# Fitting a nanobody to a helix and a strand

A tyrosine, with a ring for packing and a hydroxyl for hydrogen bonding, marks our site on GX276_04495, a UPF0102 protein from a Clostridiaceae bacterium. The binder is a nanobody. Plausible as they may look, all structures and outcomes here are computed, not measured.

Target: MRTLTCKQNIIKGQVAEQAAVDYLVGLGYQILARNYRVHRLGELDLIAELEGKLTVVEVKARHRADLYGGLESSITPAKLRRIRRTTSFYLQENRLMHKDVYILAIFVKIDQWGKSTELSVVPIEWR

Starting nanobody: QVQLVESGGGLVQPGGSLRLSCAASGFGTKKTVMGWYRQAPGKQRELVARFNIKGKKYYADSVKGRFTISGDNAKNTVYLQMNSLKPEDTAVYYCNAFQFRNPFPFIVKFYWGQGTQVTVSS

Predicted structure:
């Protein structure tokens, strides 16, 4: 019962991440990393590149619940600071400090049968 | 109204071939990107092959060299040629299309067909 609910949330997160990857690949991006983790600093859901521009992507699964207000509450200032710090570590580790960096939040609507039906792609200021 | 209709599934022996077709309607002149997914019993739906927006092809590692995606713009059709089929390829195969909307925030609609069964067994 509760174990199935936990598995369902993990599966929805995996479906959402795959939908985001499919979107990026469909636009011509190369996926550089998935679930990049720096101990003590944080985790980046996806890192992708198109035409020399590096893009860090945060992915969130959404249900049929109203999207009004949900986008802002899903990415807090504290989360953004962790994303920026973790991204800076990735850039330094891979000698990419010269790259232009962009952040996208991708919200994936998943229906009751586990199918991704819609993506909302929201750019976030890097600064 | 967007419709995607798959055809060409069936039963085939290992090593055999099948060609799936997907006919799309209702997109009008909007830019779309099409592809194929599959779902085996008890597993998540996974990408098999798709075009990107520039027309380049992407394949899952498990099917590279065996499957070929192609398209016919005159008929709004995408195909999946499946060669050297293995029992692991047994799944329901789904046609998928993205429809791109609005630049900020971008809203992308996914459209799915009803699926066509592919069974590979001796």
């Amino acid at each position: 019962m509760r174990t199935l609910t936990c598995k369902q949330n993990i599966i929805k997160g995996q479906v959402a991440e795959q939908a985001a990857v499919d979107y990026l690949v469909g636009l011509g991006y190369q996926i550089l990393a998935r679930n990049y983790r720096v101990h003590r600093l944080g985790e980046l859901d996806l890192i992708a590149e198109l035409e020399g521009k590096l893009t860090v992507v945060e992915v969130k699964a959404r249900h049929r619940a109203d999207l009004y207000g949900g986008l802002e509450s899903s990415i807090t200032p504290a989360k953004l600071r962790r994303i920026r710090r973790t991204t800076s570590f990735y850039l330094q580790e891979n000698r990419l400090m010269h790259k232009d960096v962009y952040i996208l939040a991708i919200f994936v609507k998943i229906d009751q049968w586990g199918k991704s039906t819609e993506l909302s792609v929201v750019p976030i200021e890097w600064r | 109204q967007v419709q995607l209709v798959e055809s060409g599934g069936g039963l085939v022996q290992p090593g055999g071939s099948l060609r799936l077709s997907c006919a799309a309607s209702g997109f009008g002149t909007k830019k779309t990107v099409m592809g194929w997914y599959r779902q085996a019993p008890g597993k998540q739906r996974e990408l098999v092959a798709r075009f990107n927006i520039k027309g380049k092809k992407y394949y899952a590692d498990s099917v590279k060299g065996r499957f070929t995606i192609s398209g016919d713009n005159a008929k709004n059709t995408v195909y999946l040629q499946m060669n050297s089929l293995k029992p692991e390829d047994t799944a329901v195969y789904y046609c998928n299309a993205f429809q791109f909307r609005n630049p900020f925030p971008f809203i992308v609609k996914f459209y799915w067909g009803q699926g066509t069964q592919v069974t590979v067994s001796s």

Numbering is sequential along each chain, with no antibody scheme. The nanobody's CDR2 and CDR3 loops meet the target helix bearing that tyrosine, Tyr23, and CDR3 also pairs with the target strand from Thr117 to Val121. Mutations are always in the binder, and each variant builds on the incumbent, the best design so far.

## 1. Arg50His/Lys109Ile

Problem: Does Arg50His/Lys109Ile improve predicted binding, or is it a liability?

Solution: It's a major liability. In the incumbent, CDR2's Arg50 grazes target Asp22 and CDR3's Lys109 forms a salt bridge with target Glu118. Losing positive charge near these acids may hurt, but the variant has no reliable pose to inspect.

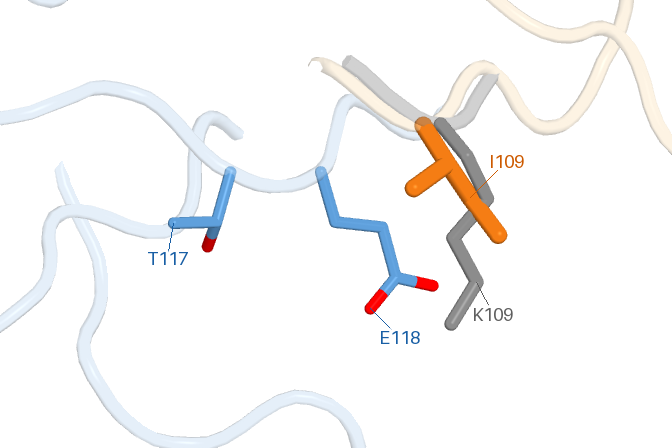
Lys109Ile beside target Thr117 and Glu118, with the old side chain gray, the new one orange and the target blue. These views use one predicted model apiece and draw its polar contacts as dashes; the text counts only contacts that most of the models share.

## 2. Asn52Phe/Val108Ala

Problem: Judge Asn52Phe/Val108Ala: does predicted binding drop?

Solution: Yes, it drops. Asn52 in CDR2 rests on target Gly26 and Gly28, while Val108 in CDR3 packs against target Tyr23 and pairs with target Leu119's backbone. One side chain grows and the other shrinks, and an uncertain pose leaves their effects unresolved.

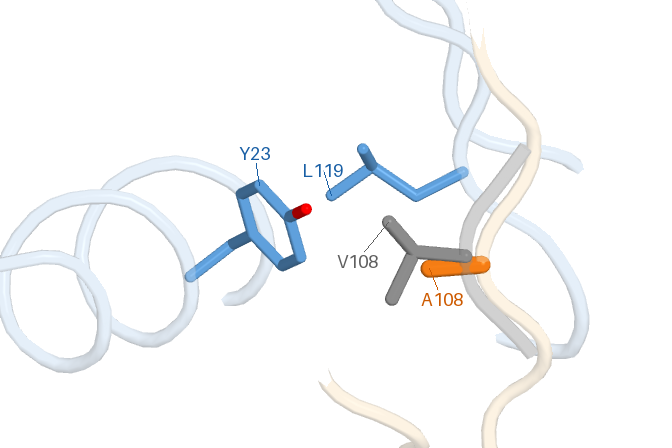
Val108Ala with target Tyr23 and Leu119.

## 3. Phe98Asn/Phe104Leu/Phe106Leu

Problem: Does Phe98Asn/Phe104Leu/Phe106Leu make a better or a worse binder?

Solution: A far worse one, by prediction. In CDR3, Phe98 covers target Tyr23 and Gly26, Phe104 touches target Pro123, and Phe106 pairs with target Val121's backbone. Removing these rings plausibly costs hydrophobic packing, though no dependable pose emerges.

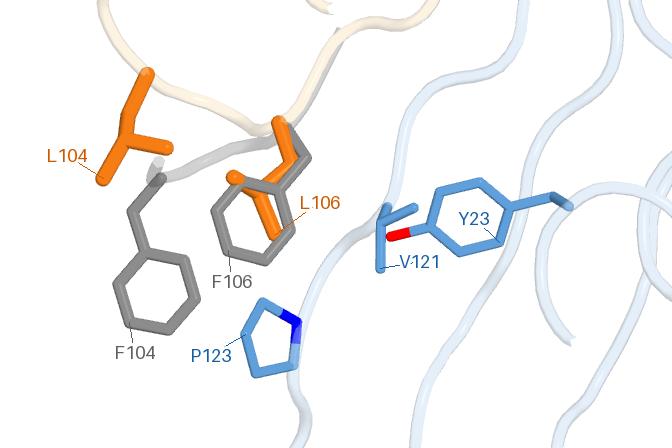
Phe104Leu and Phe106Leu near target Tyr23, Val121 and Pro123.

## 4. Gly28Ser/Asn52Phe/Phe106Leu

Problem: Would Gly28Ser/Asn52Phe/Phe106Leu strengthen the grip?

Solution: No, the predicted grip weakens. The binder's Gly28, in CDR1, has no lasting target contact, whereas Asn52 meets the helix end and Phe106 the strand. The variant cannot be placed confidently, so the cause stays open.

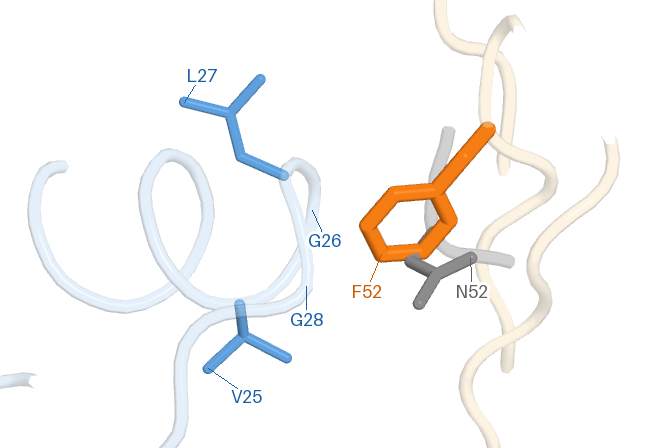
Asn52Phe beside target Val25 through Gly28.

## 5. Phe51Glu/Lys109Ser/Phe110Tyr

Problem: I need a binder at least as good as the incumbent. Does Phe51Glu/Lys109Ser/Phe110Tyr clear that bar?

Solution: No, it is predicted to fall far short. Phe51 in CDR2 only brushes target Gly26, Lys109 supplies the salt bridge, and Phe110 in CDR3 packs on target Ala19, Ser116, Thr117 and Leu119. Polar groups may suit the two phenylalanine sites poorly, but there is no trustworthy pose to check.

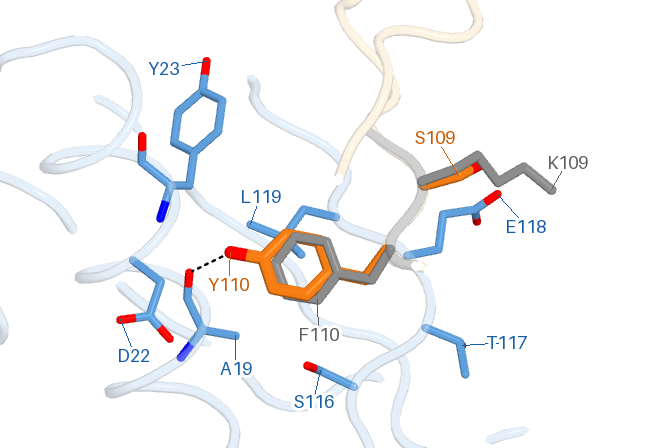
Lys109Ser and Phe110Tyr near target Ala19 and Ser116 through Leu119.

## 6. Ile107Ser/Val108Ala

Problem: Is Ile107Ser/Val108Ala an improvement or a liability?

Solution: It improves predicted binding and becomes the incumbent. Position 107 trades packing on target Glu118 for a light touch on target Leu119. Ala108 loses valine's Tyr23 contact but keeps the backbone bond to Leu119, and binder Pro105's backbone gains a hydrogen bond to target Tyr23. Smaller side chains may let CDR3 settle differently, though neither mutation earns the credit alone.

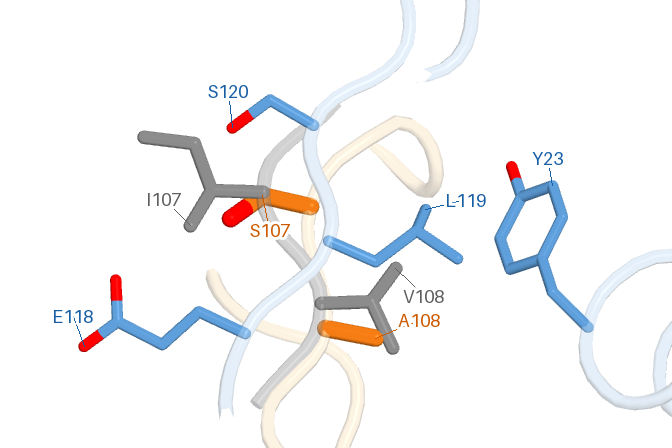
Ile107Ser and Val108Ala with target Tyr23 and Glu118 through Ser120.

## 7. Phe51Pro/Phe100His

Problem: Judge Phe51Pro/Phe100His: does predicted binding fall?

Solution: Yes, steeply, and no convincing pose remains. Phe51 has little target contact, but proline could distort the binder's backbone. Phe100 in CDR3 lies on target Tyr23 and Leu27, a greasy patch that may disfavor the more polar histidine.

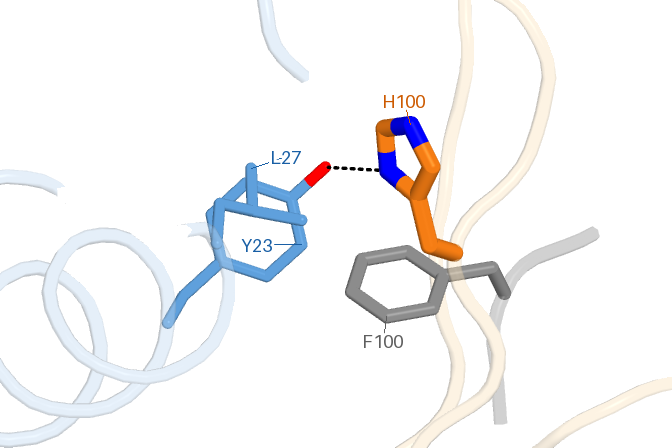
Phe100His by target Tyr23 and Leu27.

## 8. Lys30Gly/Phe110Leu

Problem: Does Lys30Gly/Phe110Leu give a better or a worse binder?

Solution: A better one in the model, and both mutations carry forward. Position 30 in CDR1 makes no stable contact either way. Leu110 gives up target Ala19 but retains packing along target Ser116 through Leu119 and the backbone bond to Thr117. Binder Phe98 now reaches target Leu119, perhaps because leucine leaves more room.

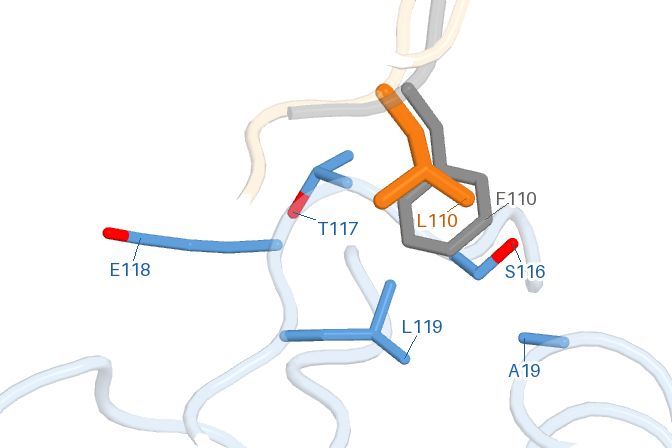
Phe110Leu with target Ala19 and Ser116 through Leu119.

## 9. Asn52Gly/Tyr58Val

Problem: Would Asn52Gly/Tyr58Val tighten the hold?

Solution: No, predicted binding stays roughly level, so the incumbent remains. In CDR2, Gly52 only skims target Gly26, where asparagine packed, and Val58 touches target Val25 as tyrosine did. Binder Phe98 and Leu110 lose their packing on target Leu119. Neither original side chain appears essential.

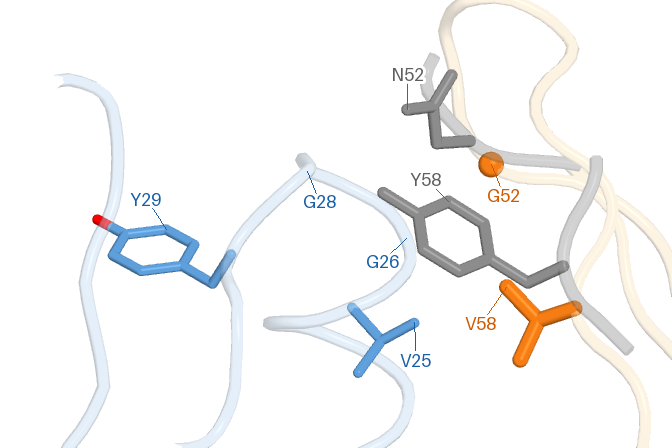
Asn52Gly and Tyr58Val near target Val25, Gly26 and Tyr29.

## 10. Tyr58Leu/Pro105Ser

Problem: Does Tyr58Leu/Pro105Ser at least match the incumbent?

Solution: No, its predicted binding falls short. Leu58 keeps the contact with target Val25, but Ser105 loses proline's hydrogen bond to target Tyr23 and its packing on target Leu27. Binder Phe104 also leaves Leu27, although Ala108 gains Tyr23. Proline's rigidity may help shape CDR3.

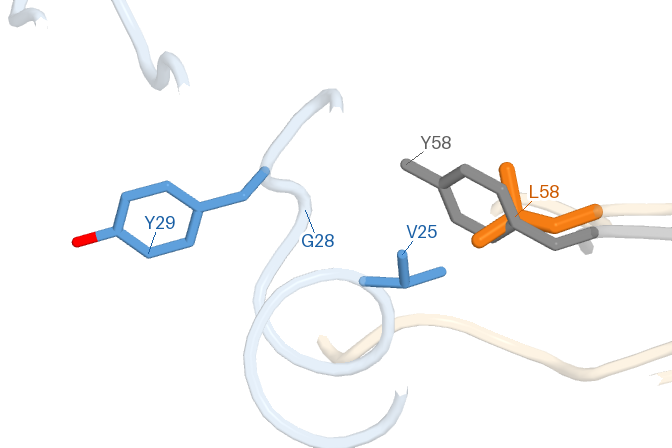
Tyr58Leu beside target Val25, Gly28 and Tyr29.

## 11. Tyr58Arg/Phe104Tyr

Problem: Does Tyr58Arg/Phe104Tyr help or harm binding?

Solution: It does substantial harm, by prediction. Arg58 keeps target Val25 and adds a hydrogen bond to target Tyr29's backbone. Tyr104, however, loses phenylalanine's hold on target Leu27, binder Pro105 lets go of Tyr23 and Leu27, and Phe98 leaves Leu119. The extra hydroxyl may fit this nonpolar surface poorly.

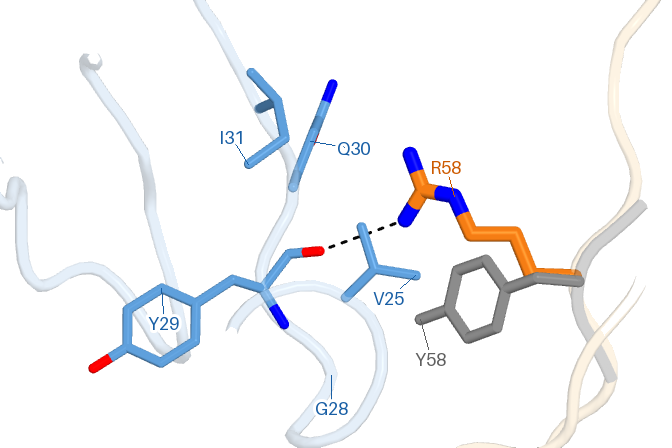
Tyr58Arg near target Val25 and Gly28 through Ile31.

## 12. Val33Ser/Asn52Phe

Problem: Judge Val33Ser/Asn52Phe: does predicted binding decline?

Solution: Yes, it declines. Ser33 in CDR1 loses valine's faint contact with target Gly26. Phe52 extends its packing from Gly26 to target Val25, but neighboring Ile53 loses its backbone bond to Gly26 and its packing on Leu27. These contacts don't establish which mutation is responsible.

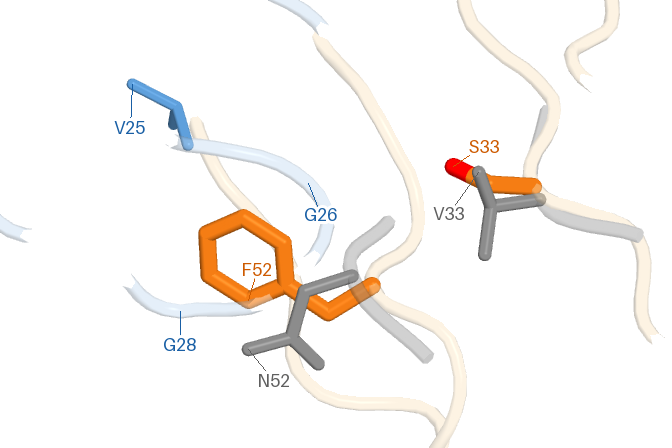
Val33Ser and Asn52Phe with target Val25, Gly26 and Gly28.

## 13. Phe98Ser/Phe104Tyr/Phe106Tyr

Problem: Is the binder better or worse with Phe98Ser/Phe104Tyr/Phe106Tyr?

Solution: It is predicted to be much worse. Ser98 loses the ring's packing on target Asp22, Tyr23 and Leu119, and Tyr104 merely grazes target Leu27. Tyr106 preserves its contacts with target Val121 and Pro123, so lost hydrophobic cover at 98 and 104 seems the likelier cause.

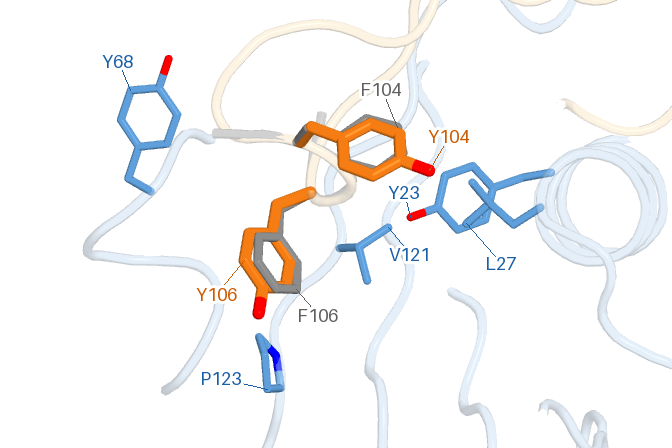
Phe104Tyr and Phe106Tyr near target Tyr23, Leu27, Val121 and Pro123.

## 14. Phe104Leu/Phe106Met/Leu110Met

Problem: Would Phe104Leu/Phe106Met/Leu110Met strengthen binding?

Solution: No, the modelled grip weakens sharply. Leu104 loses target Leu27, Met106 stops packing on target Val121, and Met110 swaps target Ser116 and Glu118 for Ala19. Their backbone bonds survive, and binder Arg101 gains a salt bridge to target Glu118, apparently too little to offset the altered packing.

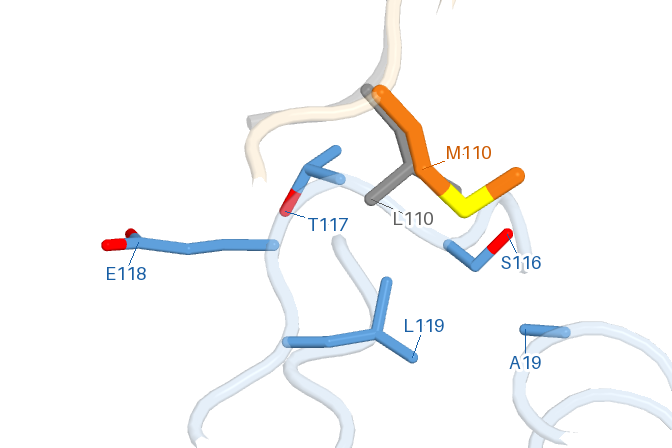
Leu110Met with target Ala19 and Ser116 through Leu119.

## 15. Asn52Phe/Phe100Leu/Lys109Gln

Problem: Does Asn52Phe/Phe100Leu/Lys109Gln measure up to the incumbent?

Solution: Yes, it surpasses it in predicted binding and takes over. Phe52 adds target Val25, Leu100 adds target Gly26 while keeping Tyr23 and Leu27, and Gln109 only brushes target Glu118, where lysine packed. Binder Arg50 forms a salt bridge with target Asp22, and the Gln99 and Arg101 backbones hydrogen-bond to target Tyr23. These gains may outweigh Ile53 again losing its hold. Since Phe52 also appears in losing variants, credit belongs to the combination.

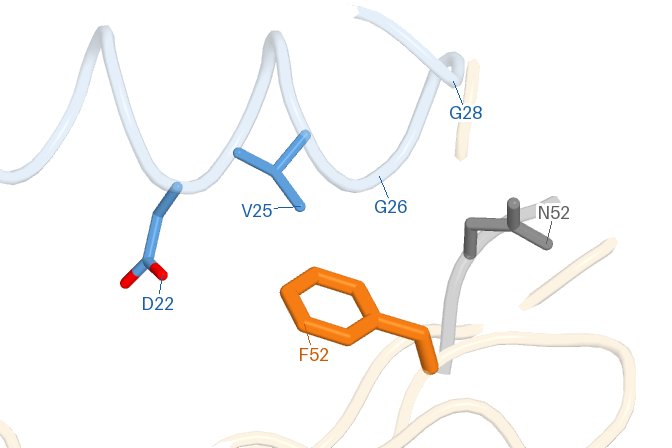
Asn52Phe near target Asp22, Val25, Gly26 and Gly28.

## 16. Thr32Tyr/Ile53Arg/Phe106Leu

Problem: Is Thr32Tyr/Ile53Arg/Phe106Leu an asset or a liability?

Solution: A serious liability, by prediction. Position 32 in CDR1 still makes no steady contact, and Arg53 loses a light touch on target Gly26. Leu106 lacks phenylalanine's packing on target Tyr23 and Val121 and its backbone bond to Val121. Binder Gln99 and Arg101 also release Tyr23, suggesting that the ring helps seat CDR3.

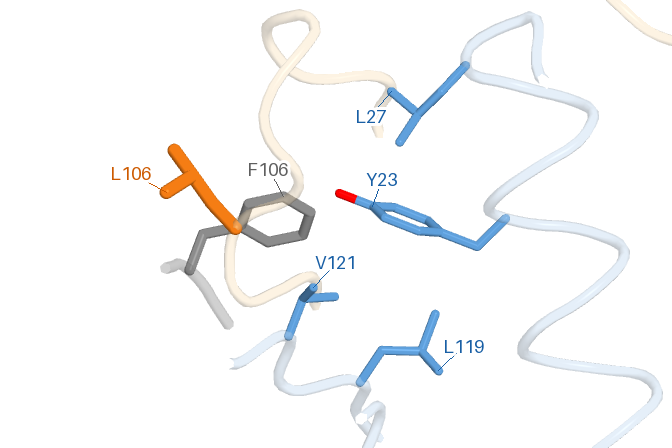
Phe106Leu with target Tyr23, Leu27, Leu119 and Val121.

## What this target wants

The best design is variant 15, with a confidently modelled interface and far better predicted binding than the start. It carries Lys30Gly/Asn52Phe/Phe100Leu/Ile107Ser/Val108Ala/Lys109Gln/Phe110Leu.

Final nanobody: QVQLVESGGGLVQPGGSLRLSCAASGFGTGKTVMGWYRQAPGKQRELVARFFIKGKKYYADSVKGRFTISGDNAKNTVYLQMNSLKPEDTAVYYCNAFQLRNPFPFSAQLYWGQGTQVTVSS

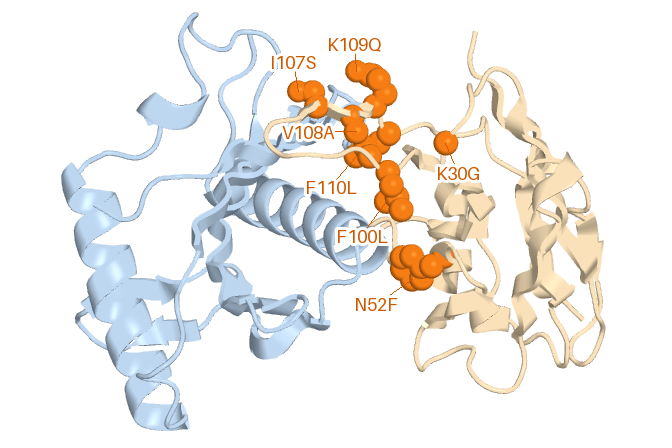
The final complex, with the target pale blue, the binder pale orange and mutated side chains as orange spheres.

The predictions favor hydrophobic cover around target Tyr23, Leu27, Val121 and Pro123, supplied by binder Phe98, Leu100, Phe104, Pro105 and Phe106. Along the strand, they favor backbone pairing from binder positions 106, 108 and 110 to target Val121, Leu119 and Thr117, with small residues at 107 and 108 and leucine at 110.

Polar partners complete the modelled fit. Binder Arg50 and Tyr37 engage target Asp22, Ser107 bonds to target Ser120, and the Gln99 and Arg101 backbones meet target Tyr23. At the edges, binder Phe52 covers target Val25 and Gly26 and Trp112 rests on target Lys115, while a charge at 109 appears dispensable.

The predictions discourage polar replacements at binder positions 98 and 100, and giving up Phe104, Pro105 or Phe106. Every variant making such a change fares worse, although each also carries other mutations.